# A minibinder against Aeropyrum GTP-dependent dephospho-CoA kinase

The target was the GTP-dependent dephospho-CoA kinase of Aeropyrum.

Target sequence: MSVALSIPLLSLPEDMREALAAAAGPVYSGDRFRRQLLQTPCSGVACIGDYVSQACIATLSTAWTGPLILVVDGKTRRESWRDMVVPQGFRVHRVRSPPGSLSLEAYTTICKLMEEYGRHVVFVEGEEDLIALAALDCGIDWTVVYGLPGVGGVVVHRCLRKPGLENSSVLAFKPGTGVHHQSSP

Starting binder: KKKKPLKSEILDLLERLFDIPDNKENIKKILAELKEVMENDKDISDHKRIIKLFVEAYDEYYFK

Structure prediction before any mutation:
Amino acid sequence: MSVALSIPLLSLPEDMREALAAAAGPVYSGDRFRRQLLQTPCSGVACIGDYVSQACIATLSTAWTGPLILVVDGKTRRESWRDMVVPQGFRVHRVRSPPGSLSLEAYTTICKLMEEYGRHVVFVEGEEDLIALAALDCGIDWTVVYGLPGVGGVVVHRCLRKPGLENSSVLAFKPGTGVHHQSSP
Amino acid sequence: KKKKPLKSEILDLLERLFDIPDNKENIKKILAELKEVMENDKDISDHKRIIKLFVEAYDEYYFK
Repeated sequence: MSVALSIPLLSLPEDMREALAAAAGPVYSGDRFRRQLLQTPCSGVACIGDYVSQACIATLSTAWTGPLILVVDGKTRRESWRDMVVPQGFRVHRVRSPPGSLSLEAYTTICKLMEEYGRHVVFVEGEEDLIALAALDCGIDWTVVYGLPGVGGVVVHRCLRKPGLENSSVLAFKPGTGVHHQSSP
Repeated sequence: KKKKPLKSEILDLLERLFDIPDNKENIKKILAELKEVMENDKDISDHKRIIKLFVEAYDEYYFK
């Protein structure tokens, strides 16, 4: 049985899905991807998605000491993370963000964590993919990383771009409320 | 270097919105305070556009 919650959010317009499939920056794989992370010119690294978060941990957690945010789907985060332990020194957060949307909770949490400059894991109840857009909006001193299935990892060194929001995809989203289905306790 | 994507004052007000129990009067007060802080803040006009979208979402959720 699930409990339905109505929460304030911004909904992705259906006609934007194809445009968002385009990468927001260069796409890397393998050693080139790892090198981009290790050589970040920015103050912190934010990794959105289960696959890229595992790669970020493997590459950065001990080899780099800067701020690090990992955003993952709490539903599928089992011991596939090397026996699923939150890496040492990380604070844990949970947010709700229904599929096809960005909730206020998810947007605000990412923006606040990027200002705090610590190490954090955010477990998302719902869909985490669109949280990359919030990270791009708020993370003006951050490298933002997310995956494109079958292609590789998108790496955006946001600190090398203008700090404004003139290119924010979130500005085109539609305000509303959504239903978030929460599993029984 | 010293750039902030959003002022912490605004982030704190946003956090209060999603942590507050359903009480329409309290939500109205927090939204009014948020709008006032945003009007007095010269440095984040683009972030104001994003926050206005979320305010509209709250209007639909609580006030139709």

The structures and binding effects described here, however plausible, were computed and not measured.

## Binder helices 3 and 4

In round 1, the model indicated that D46S probably did not alter affinity for the target. Binder D46, in helix 3, had rested against target L165 and hydrogen-bonded to its backbone. The smaller, neutral serine instead made a hydrogen bond to target D137, which may have been an even trade. The starting design remained the baseline.

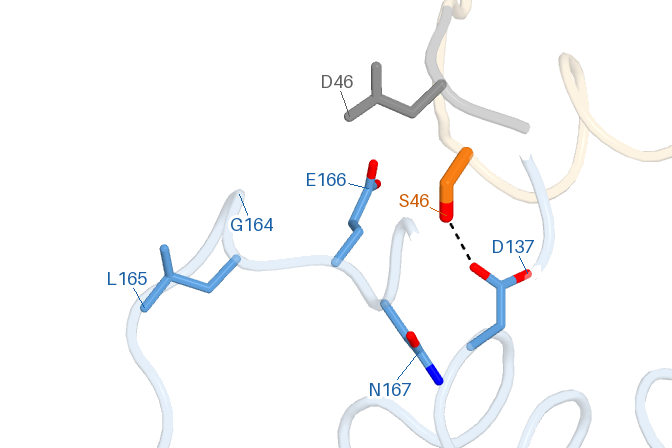
D46S near target D137 and L165, with the old side chain in gray, the new one in orange and target residues in blue. In every panel, a dashed line is a polar contact in that particular model; only those that persist from model to model count as bonds in the text.

In round 2, the modelled interface after D46N was plausibly as stable as before. Asparagine, similar in size to aspartate but uncharged, gave up target L165 and lay against target S168. Neither the charge nor the backbone hydrogen bond seemed essential here, and the baseline stayed.

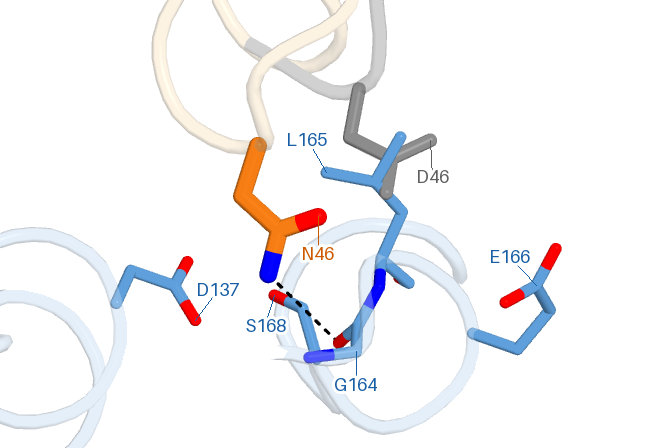
D46N with target D137, L165 and S168.

In round 3, with R49I made, the binder was predicted to grip about as tightly as the baseline. Arginine and isoleucine at this helix 4 position both touched target L171, suggesting that a nonpolar stretch of side chain was enough. The edit was not kept.

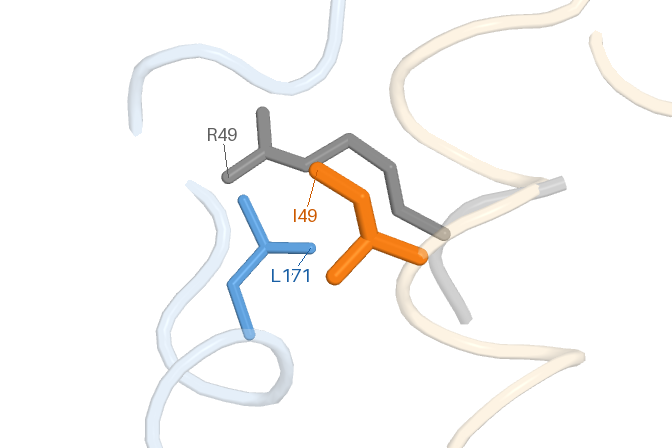
R49I beside target L171.

## Helix 1 and the region around helix 3

In round 4, per the model, F18L+I20V probably boosted affinity by a large margin. Binder F18, in helix 1, had packed against E105 and T108 on a target helix. Leucine kept those partners and added target L104, while loop position 20 made no lasting contact with either side chain. Elsewhere, binder H47 gained a hydrogen bond to target D137 and binder L53 reached target P175, though binder F54 left target L9.

The smaller leucine may have settled better against the target helix, but neither edit was tested alone, so the credit could not be divided. Both entered the baseline.

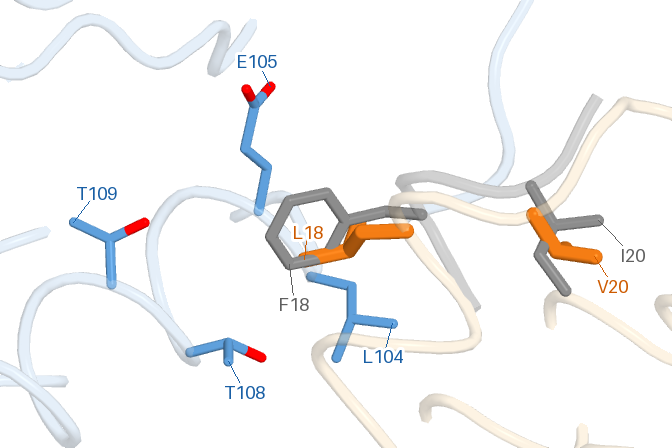
F18L+I20V with target L104, E105 and T108.

In round 5, the predicted interface after D46Q was plausibly less stable. In the updated baseline, binder D46 sat near the like-charged target D137, hydrogen-bonded to the backbone of target S168, and touched target S168 and L171. Glutamine exchanged all this for a hydrogen bond to D137, and binder F54 lost target L102. Serine had made a similar exchange harmlessly on the earlier baseline, so the contacts did not fully explain the decline. D46 stayed.

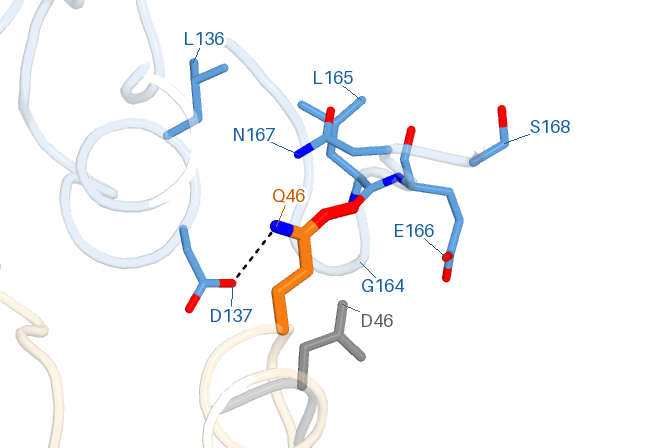
D46Q with target D137, L165 and S168.

In round 6, once I50M was made, the binder was expected to grip more tightly than the baseline. Binder I50, in helix 4, had contacted target Y107, D137, V170 and L171. Methionine kept Y107 and D137 and traded the others for target L10, L102 and F173. Its longer, unbranched side chain probably reached further into this hydrophobic patch, outweighing the loss of the hydrogen bond from binder H47 to target D137. M50 was carried forward.

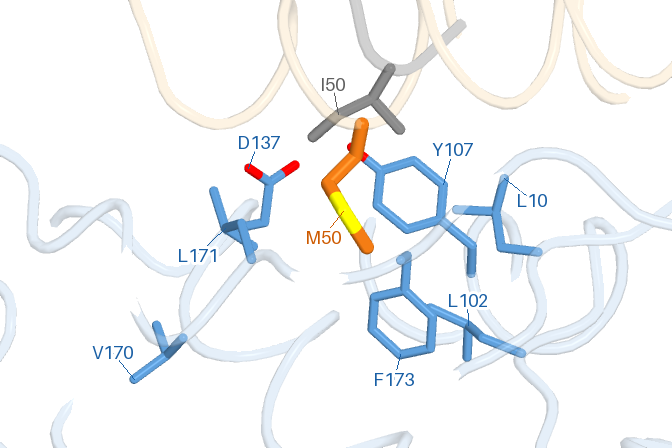
I50M among target L10, L102, Y107 and F173.

## Positions 14, 46 and 48

In round 7, the model suggested that L14Q+D46Q probably lowered affinity sharply. Binder L14, in helix 1, had packed against target Y107 and T108, whereas binder D46 by now only grazed target D137 and E166. The variant could not be placed reliably on the target, leaving no new contacts to interpret. Both edits were dropped.

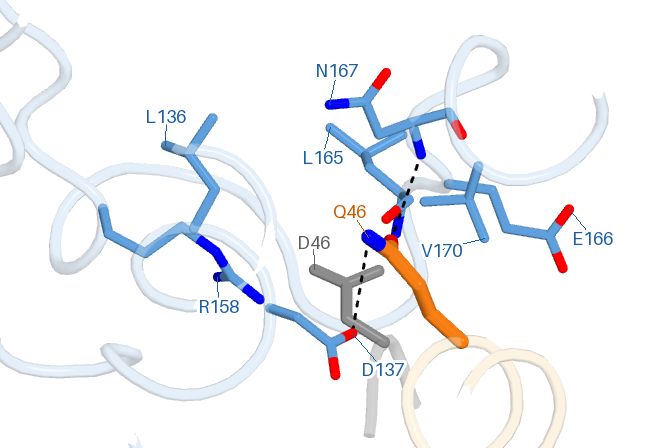
D46Q with target D137, R158 and E166.

In round 8, the computed interface after L14Q alone was plausibly far less stable. Again no dependable binding arrangement emerged, so this edit was enough to account for the previous result. Glutamine probably placed a polar amide where the surface around target Y107 and T108 suited a nonpolar side chain. L14 was retained.

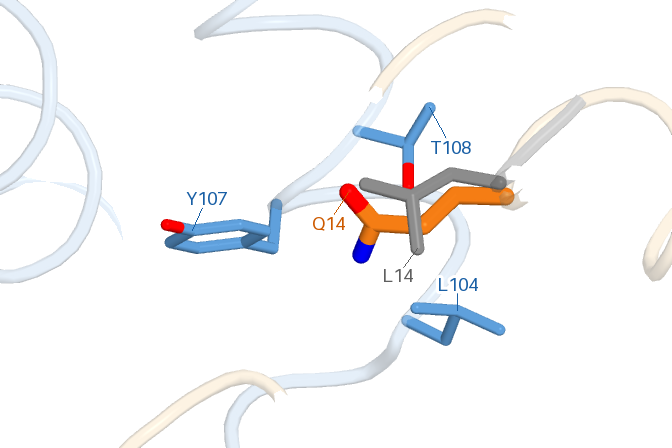
L14Q near target L104, Y107 and T108.

In round 9, with K48R in place, the binder was predicted to hold the target more tightly than the baseline did. Binder K48, in the loop between helices 3 and 4, had no steady partner. Arginine formed a salt bridge with target E115, hydrogen-bonded to the backbone of target C138, and packed against target C138 and I140. The charge was unchanged, so the gain likely came from the broad guanidinium group, which can donate hydrogen bonds in several directions.

Binder L6 and H47 also reached target E115 and P163, respectively, and the backbone of binder R49 bonded to target D137. Binder L14 lost target Y107, and binder L53 lost target F173. R48 joined the baseline.

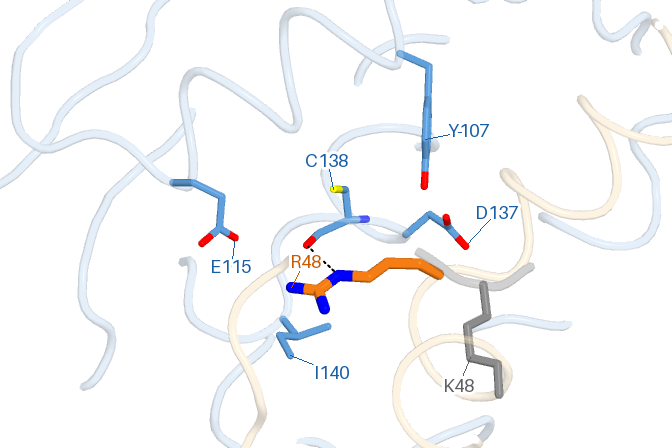
K48R with target E115, C138 and I140, with the old binder superimposed on the new pose.

In round 10, per the model, L14Q on this baseline probably caused a large drop in affinity. Binder L14 now touched only target T108, yet replacing it again left the binding arrangement uncertain. A residue with little direct contact can still matter, perhaps by helping to hold its own helix in place. The baseline was unchanged.

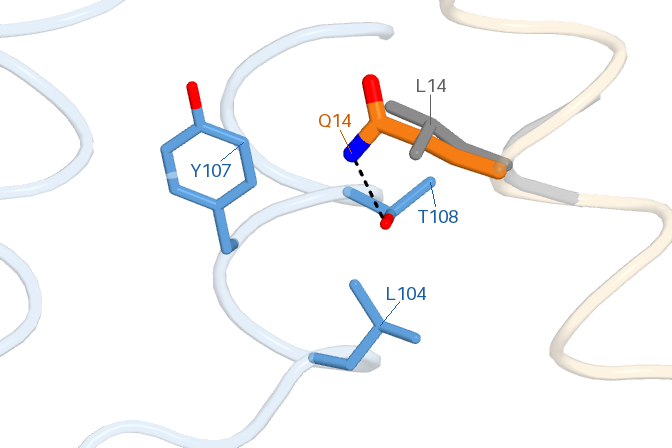
L14Q beside target T108, with target L104 and Y107 nearby.

## The N-terminal loop and the contacting helices

In round 11, the modelled interface after K2T+L14Q was plausibly much less stable. Binder K2, in the N-terminal loop, had no persistent target contact, while L14 had rested on target T108. No trustworthy complex was obtained. Because L14Q had done the same alone, this said little about K2T, and neither edit was kept.

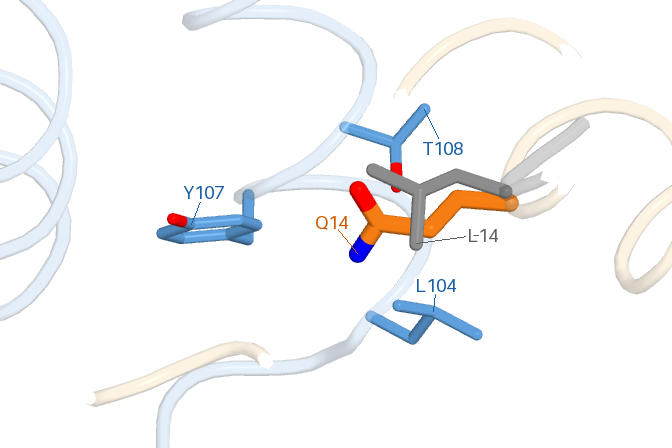
L14Q with target L104, Y107 and T108.

In round 12, once K3D+L14Q was made, the binder was expected to grip far more loosely than the baseline. Binder K3, also in that loop, had touched target I140 and sat near the like-charged target R158. Aspartate might have complemented that arginine, but it found no stable partner.

Binder Q14 still touched target T108, although the whole binder shifted. Its L6 moved from target E115 to target L165, and its L11 left target C111. New contacts from binder K7 and I10 to target E115 and Y107, respectively, apparently did not compensate. The effect of K3D could not be separated from that of L14Q, and both were discarded.

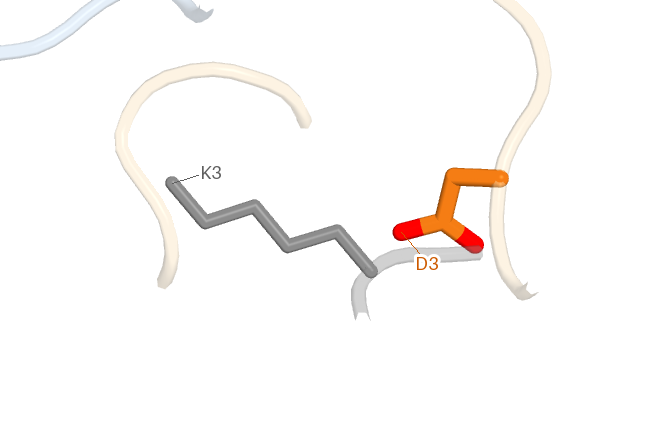
K3D, with the old binder superimposed on the new pose and no target residue close enough to draw.

In round 13, the model indicated that L18I probably left affinity about the same. Like leucine, isoleucine at this helix 1 position packed against target L104, E105 and T108. The site seemed to accept either shape of medium-sized aliphatic side chain, and the baseline kept L18.

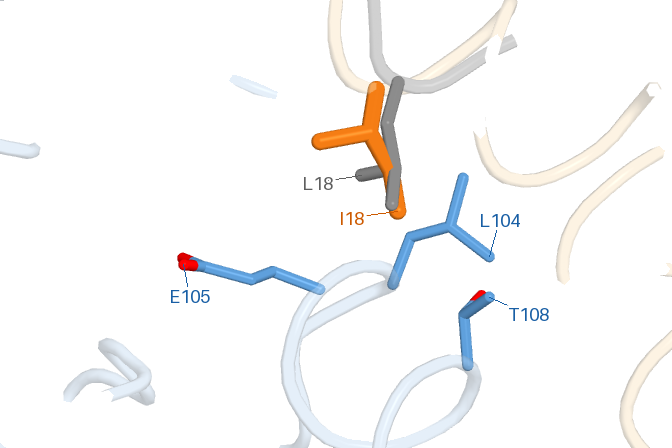
L18I against target L104, E105 and T108.

In round 14, the predicted interface after P5E+I51T was plausibly far less stable. Binder P5, in the N-terminal loop, had just brushed target E115, and binder I51, in helix 4, had packed against target Y107. The variant had no reliable placement. Glutamate may have repelled E115 or loosened the loop, and the smaller, polar threonine may have covered Y107 poorly. Neither edit was isolated, and neither was kept.

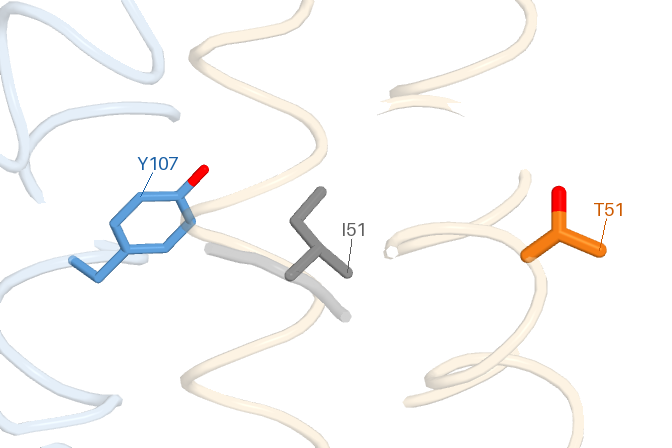
I51T near target Y107, with the variant superimposed on the earlier design's pose.

In round 15, with L14Q+H47M made, the binder was predicted to grip much more loosely than the baseline. Binder L14 had touched target T108, while binder H47, in helix 3, had packed against target I140 and P163 and made a backbone hydrogen bond to target R158. No convincing complex emerged. L14Q could explain that by itself, so the effect of H47M remained unknown, and the baseline stood.

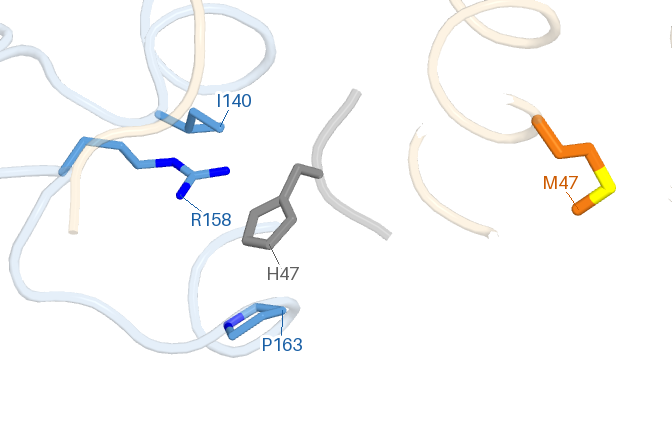
H47M near target I140, R158 and P163, with the variant superimposed on the earlier design's pose.

## The whole interface

The best design carried F18L+I20V+K48R+I50M. It was predicted to bind far better than the starting design, with a confidently modelled interface.

Final binder: KKKKPLKSEILDLLERLLDVPDNKENIKKILAELKEVMENDKDISDHRRMIKLFVEAYDEYYFK

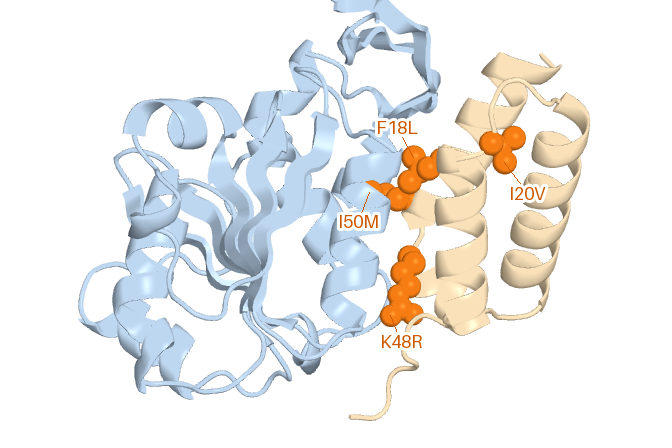
The final complex, with the target in pale blue, the binder in pale orange and the changed side chains as orange spheres.

## What the predictions favored

The predictions favored a hydrophobic core built on binder helix 4. A long, flexible methionine at position 50 suited the patch around target L10, L102, Y107 and F173. Binder I51, L53, F54 and Y58 extended that packing, and binder Y61 hydrogen-bonded to the backbone of target S6, although these residues were never edited individually.

On binder helix 1, the model favored aliphatic side chains facing target L104 and T108: leucine at 14, and leucine or isoleucine at 18, in designs that also carried V20. Among charged contacts, arginine at binder position 48 was preferred to lysine for engaging target E115 and the C138 backbone, while binder E15 paired with target K112.

The clearest thing to avoid was glutamine at binder position 14, followed by the P5E+I51T pair and, less severely, D46Q. Serine or asparagine at 46 and isoleucine at 49 were tolerated in the starting design but brought no predicted gain.